Interviewer: How does a nanobody grip a site where oily phenylalanines and methionines lie among charged lysines? The target is a putative zinc ribbon domain-containing protein from Bacilli.

Target sequence: MAKTPQCQSCGMPMNKPEEFGTEKDGTRSEKFCLKCYENGEWTNPDATFDEFYEISLKGFQESDMSKVGKFFLNKMYTKKFLKKLERWR

Starting nanobody: QLQLVESGGGLVQAGGSLRLSCTASGSTQVAGWFRQGPGKEREFVAVINWLDGKTYYVDSVKGRFTISRDNAKNTLYLQMNSLKSEDTAVYYCAAMSMSLGPKVYWGKGTRVTVSS

Designer: It has to match both the shape and the mixed chemistry of that surface. All structures and binding outcomes here are computed, not measured. Numbering runs sequentially along each chain, without an antibody scheme.

Interviewer: In the binder's CDR3 loop, V104 rests against target V68 and F72. Is V104I expected to keep, gain or lose binding?

Designer: Likely to lose binding, so the starting design stays. Isoleucine keeps both contacts and adds target G69, while binder M96 reaches target M76. The extra methyl may crowd the helix, but the contacts alone don't explain the loss.

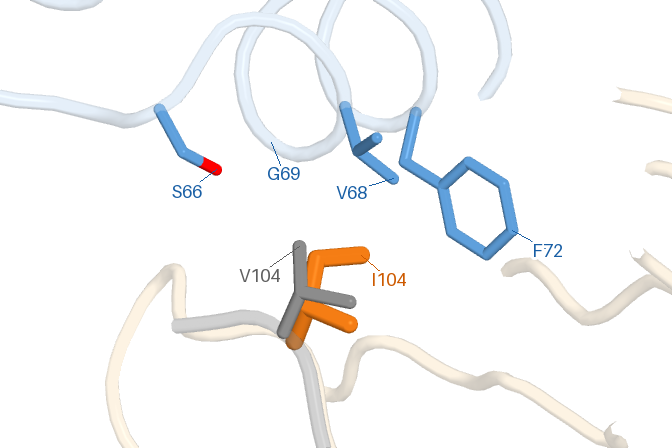
V104I beside target S66, V68, G69 and F72, with the old side chain gray, the new one orange and target residues blue. Here and below, any dashes link polar atoms that lie close in one sampled model; a bond that most other predictions lack is treated as absent in the text.

Interviewer: Does K54D+M96Q+P102L hurt or help? Binder K54 has no steady partner, M96 touches target G69, F72 and L73, and P102 meets target M65.

Designer: It is predicted to help, and becomes the best design so far. Q96 stays against target F72 and hydrogen-bonds to the backbone of G69 and L73. L102 spans target F60 and M65, binder M98 gains target G11, and D54 remains unengaged. Either CDR3 substitution could contribute, but neither is isolated.

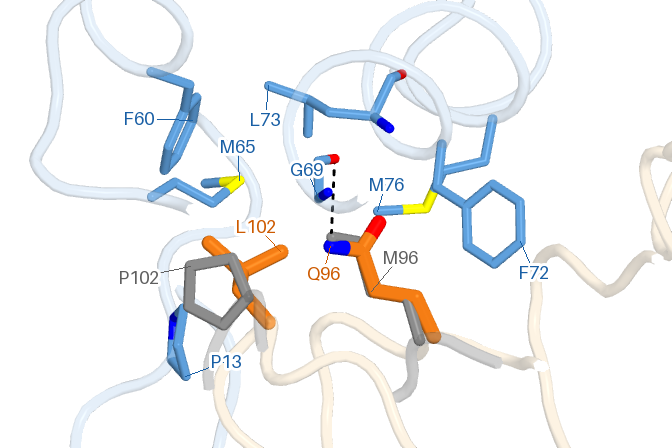
M96Q and P102L with target F60, M65, G69, F72 and L73.

Interviewer: In CDR3, A95 grazes target F72 and G101 grazes target P13. S99 lies against target Q6, its backbone hydrogen-bonded to T4. Is A95F+S99P+G101K tolerated without loss of affinity?

Designer: No, predicted affinity falls sharply, and no reliable complex emerges. Proline removes a backbone NH and the other substitutions add bulk, so any of them might distort the loop.

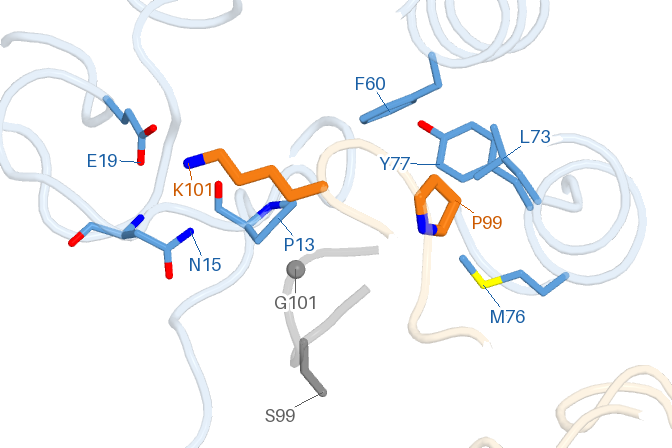
S99P and G101K overlaid on the earlier pose, near target P13, N15, E19 and F60.

Interviewer: Binder N49, in CDR2, hydrogen-bonds to the target's K75 backbone. A94 touches target F72, and M98 nestles among target G11, F60, M76, Y77 and F81. Does N49Y+A94W+M98F raise binding?

Designer: It doesn't; it lowers predicted binding greatly. The binder cannot be placed with confidence, so I can only suspect that the aromatic rings need more room than these positions offer.

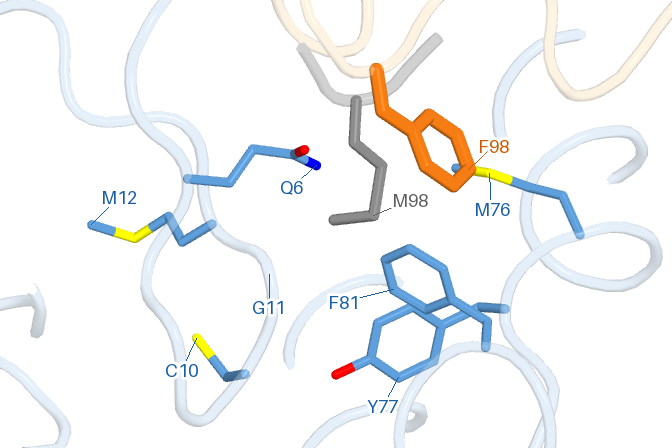
M98F overlaid on the earlier pose, among target G11, M76, Y77 and F81.

Interviewer: What is expected of A31L+A94Y+G101F: binding kept, gained or lost? Binder A31 brushes target F72, A94 sits against it, and G101 skims target P13.

Designer: Likely lost, by a wide margin, with no trustworthy arrangement of the chains. All three small residues grow, which may prevent a close approach to the target.

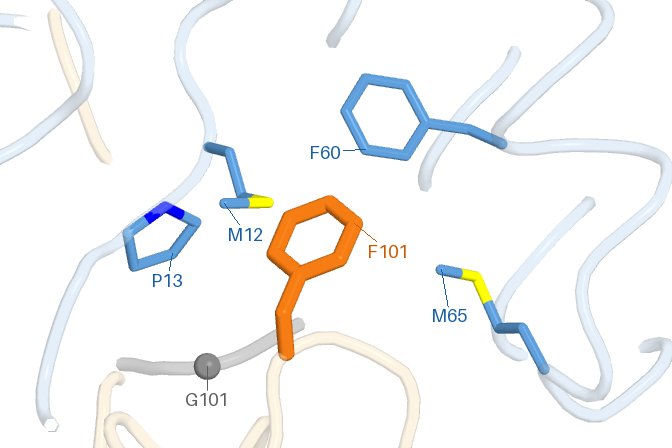
G101F with target M12, P13, F60 and M65.

Interviewer: V30, in the binder's CDR1, contacts target F72 and M76. Say whether V30L hurts or helps.

Designer: It hurts badly in the prediction. Leucine keeps those partners and adds target K75, but binder V47, L51 and M98 lose target F71, K80 and F81, respectively. The longer side chain seems to gain local contact at the expense of the wider fit.

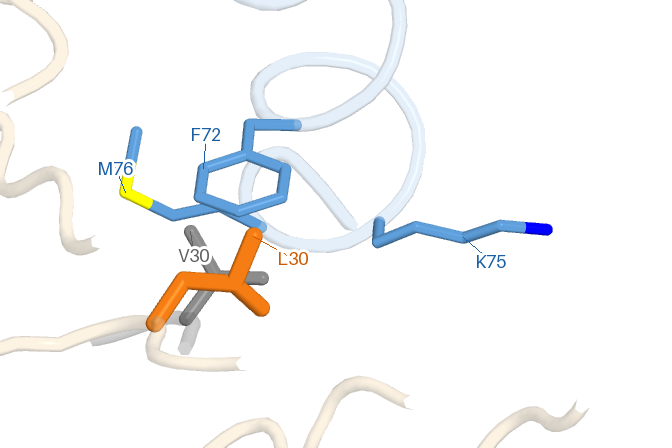
V30L with target F72, K75 and M76.

Interviewer: Is V47F+S99Q+V104L tolerated? Binder V47, at the base of CDR2, touches target F71 and F72. S99 engages target T4 and Q6, and V104 covers target V68 and F72.

Designer: No, much of the modelled affinity is lost. F47 trades target F71 for K75, and binder L51 loses target K80. Q99 keeps its partners, adding target K3 and a hydrogen bond to Q6, while L104 keeps valine's contacts. Bulk against the helix may outweigh the new polar interaction.

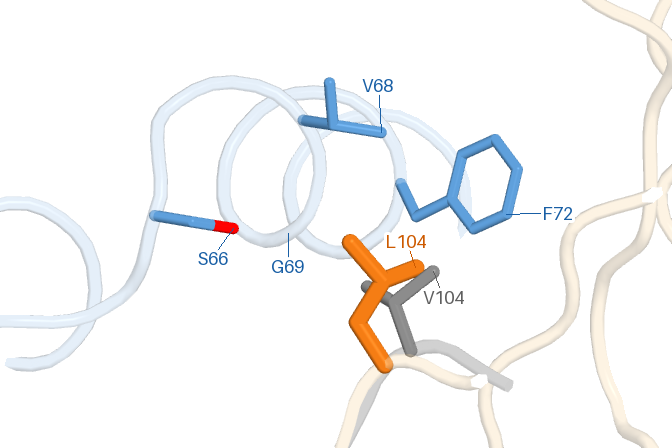
V104L with target S66, V68, G69 and F72.

Interviewer: Does N49D raise binding? It changes only the binder amide that bonds to the target's K75 backbone.

Designer: It doesn't; computed binding drops steeply, leaving no dependable pose. Aspartate is about the size of asparagine but cannot donate a hydrogen bond. It probably presents a negative charge to a backbone carbonyl that needs a donor.

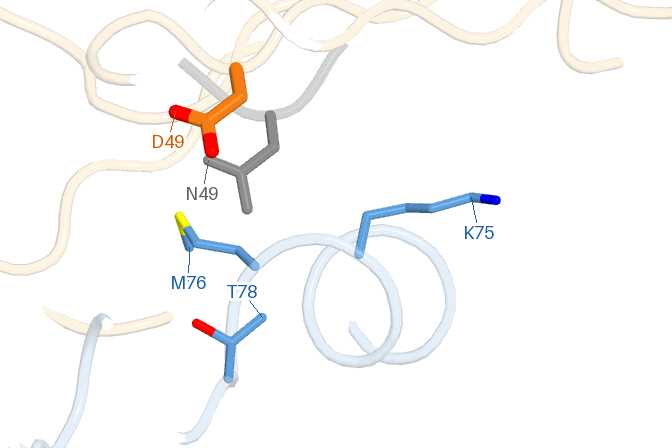
N49D with target K75, M76 and T78.

Interviewer: Binder G32, just past CDR1, scarcely reaches target F72. V47 meets target F71 and F72, and L51, in CDR2, lies against target K80, F81 and K84. Should G32A+V47L+L51I keep, gain or lose binding?

Designer: It is likely to lose binding. A32 now rests on target F72, but L47 exchanges F72 for K75, I51 retains only target F81, and binder F34 loses target V68. These conservative substitutions appear to give up more useful packing than they add.

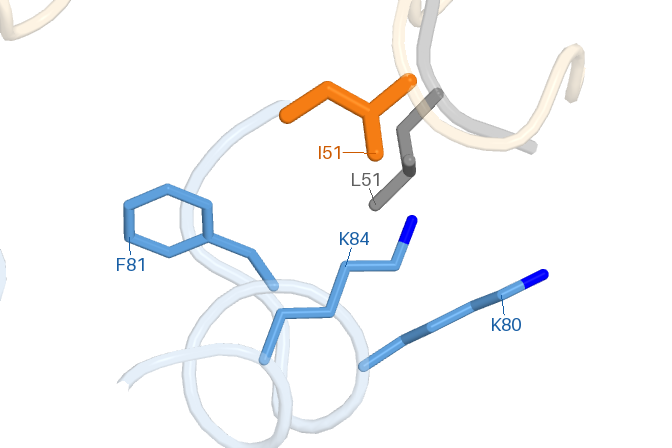
L51I with target K80, F81 and K84.

Interviewer: Does G32V+A94L+M98I hurt or help? Binder G32 and A94 both face target F72, while M98 lies in the patch around target F60, M76 and F81.

Designer: It is predicted to hurt severely, and the binder's placement becomes uncertain. Valine and leucine may take up the space that target F72 needs, and branched isoleucine may fit less readily than flexible methionine.

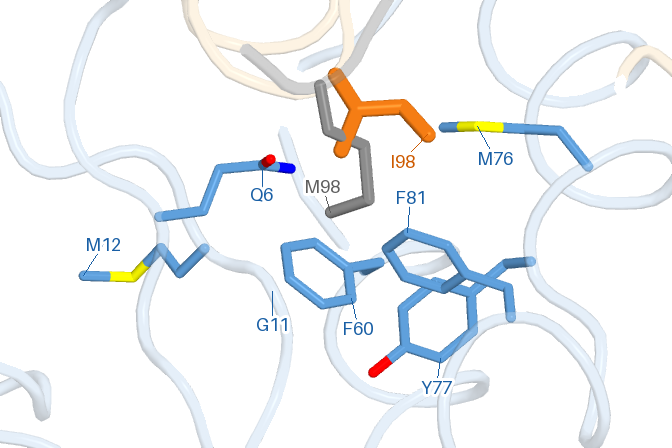
M98I overlaid on the earlier pose, with target G11, F60, M76, Y77 and F81.

Interviewer: Is V47S tolerated without loss of affinity, where the binder's valine meets target F71 and F72?

Designer: No, predicted affinity falls. Serine only brushes target F71, F72 and K75, although binder L102 picks up target P13. A small polar side chain probably leaves those rings poorly covered.

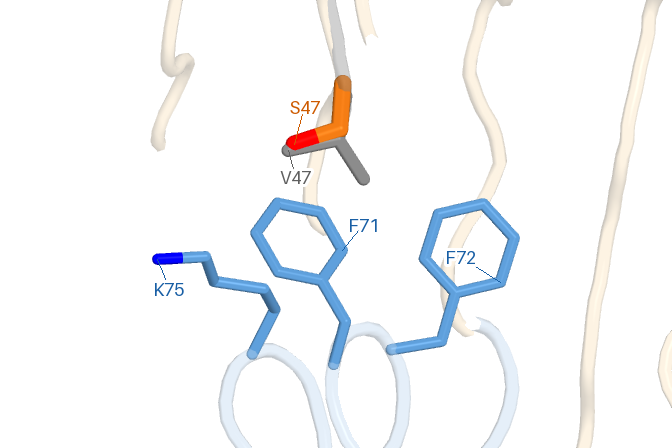
V47S with target F71, F72 and K75.

Interviewer: Binder Q29, in CDR1, leans on target M76, while A31 and G101 lightly touch target F72 and P13, respectively. Say whether Q29S+A31S+G101S raises binding.

Designer: It doesn't; modelled binding is far lower, and the binder shifts. S29 grazes target P13, S31 still grazes F72, and S101 has no steady partner. Binder N49 moves its hydrogen bond from the target's K75 backbone to that of M76. Binder V47 swaps target F71 for M76, and L51 loses target K80. Together, the serines seem to favor a poorer seating.

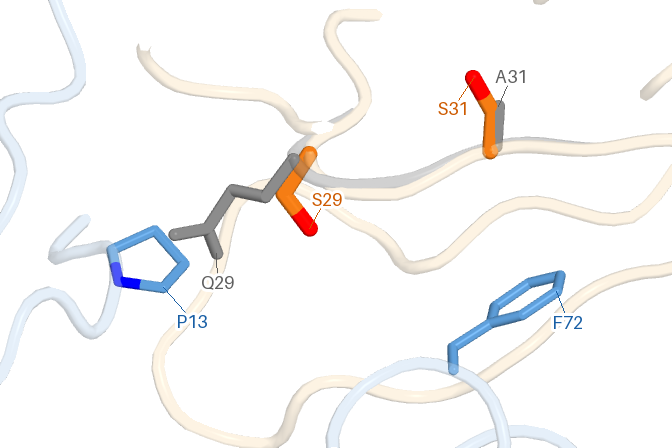
Q29S and A31S near target P13 and F72, with the old binder overlaid on the new pose.

Interviewer: Would you expect G32R+S99D+V104W to keep, gain or lose binding? Binder G32 borders target F72, S99 engages target T4 and Q6, and V104 touches target V68 and F72.

Designer: Likely to lose a great deal, with no credible complex to inspect. Arginine and tryptophan may both crowd target F72, though the aspartate's effect cannot be separated from theirs.

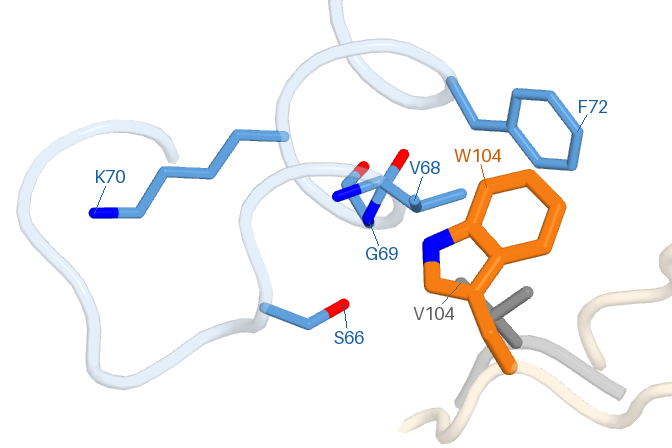
V104W overlaid on the earlier pose, beside target V68, G69, K70 and F72.

Interviewer: Is Q29S+V47I+L51Y tolerated? Binder Q29 contacts target M76, V47 contacts target F71 and F72, and L51 contacts target K80, F81 and K84.

Designer: No, computed affinity declines. S29 keeps target M76, and I47 adds target K75. Y51 touches target M76 and F81 but leaves both lysines. Elsewhere, binder L102 gains target L73 and M98 loses target F60. The lost packing may matter more than the gains.

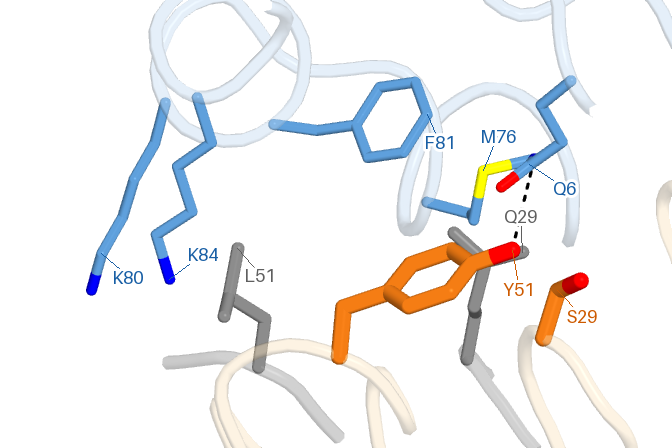
L51Y and Q29S with target M76, K80, F81 and K84.

Interviewer: The best design so far still carries only K54D+M96Q+P102L. Does adding Q29D, at the binder residue against target M76, raise binding?

Designer: It does in the prediction, making this the best design so far. D29 touches target M76 just as glutamine does, so the contacts don't explain the gain. A negative charge might suit the lysine-rich target, but no salt bridge appears.

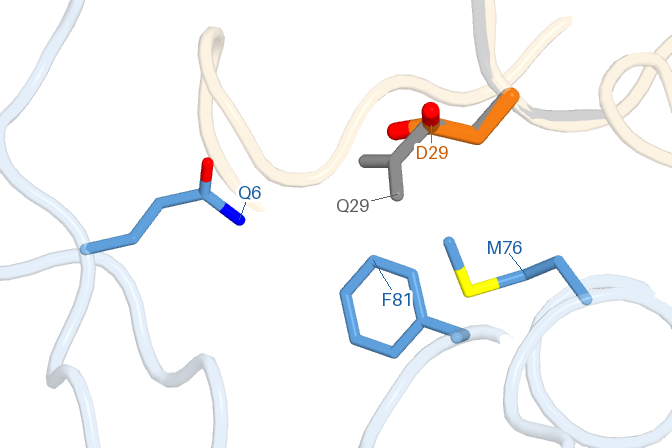
Q29D with target Q6, M76 and F81.

Interviewer: On that background, does T28V+Q96M+L102G hurt or help? Binder T28 has no steady contact. Q96 touches target F72 and bonds to the backbone of G69 and L73, while L102 meets target P13, F60, M65 and L73.

Designer: It is predicted to help, and is carried forward. V28 stays unengaged, and G102 only skims target P13 and M65. M96 gives up the hydrogen bonds and lies against target M65, F72, L73 and M76. Binder M98 gains target P13 and L73 but loses G11. Glycine may let the loop settle its methionines more snugly, though no substitution can take the credit alone.

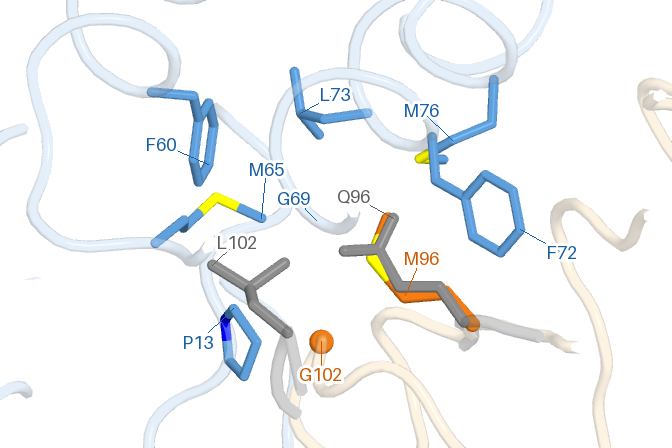
Q96M and L102G with target P13, M65, F72, L73 and M76.

Interviewer: Which design ranks highest overall?

Designer: That one, which differs from the start by T28V+Q29D+K54D+P102G. Its predicted binding is far better than the start's, and its interface is modelled with confidence.

Its sequence: QLQLVESGGGLVQAGGSLRLSCTASGSVDVAGWFRQGPGKEREFVAVINWLDGDTYYVDSVKGRFTISRDNAKNTLYLQMNSLKSEDTAVYYCAAMSMSLGGKVYWGKGTRVTVSS

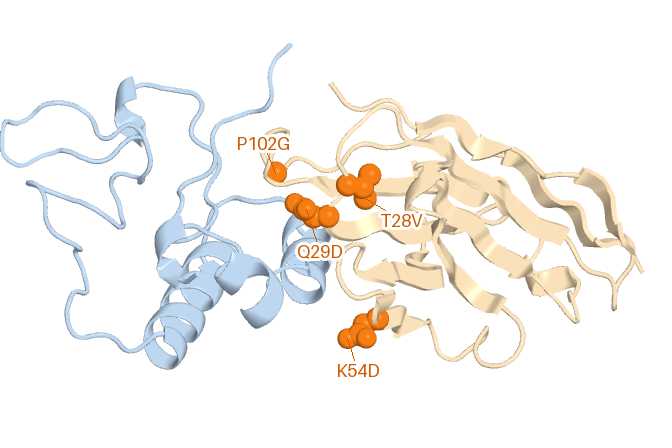
The whole final complex, with the target pale blue, the binder pale orange and side chains that differ from the start as orange spheres.

Interviewer: What does this target want from a binder?

Designer: The predictions favor a closely fitted nonpolar surface around target V68, F71, F72 and M76. Binder V30, F34, V47, A94, M96 and V104 surround target F72, while F44 covers target F71 and W106 meets target V68. Flexible binder M98 reaches the patch around target F60 and F81, with Y56 against target K75 and L51 against target K80 and K84.

They also favor a hydrogen-bond donor at binder position 49 for the target's K75 backbone, backbone pairing between binder S99 and target T4, and aspartate at binder position 29. Methionine at 96 with glycine at 102 suits CDR3, though the evidence comes from combined substitutions.

In the binder, they argue against enlarging V30 or V104, making V47 small and polar, or making N49 acidic. Bulky residues at 31, 32, 94, 95 and 101 also look risky, although these appear only in combinations. On this surface, extra contact at one position often fails to improve the predicted fit of the whole.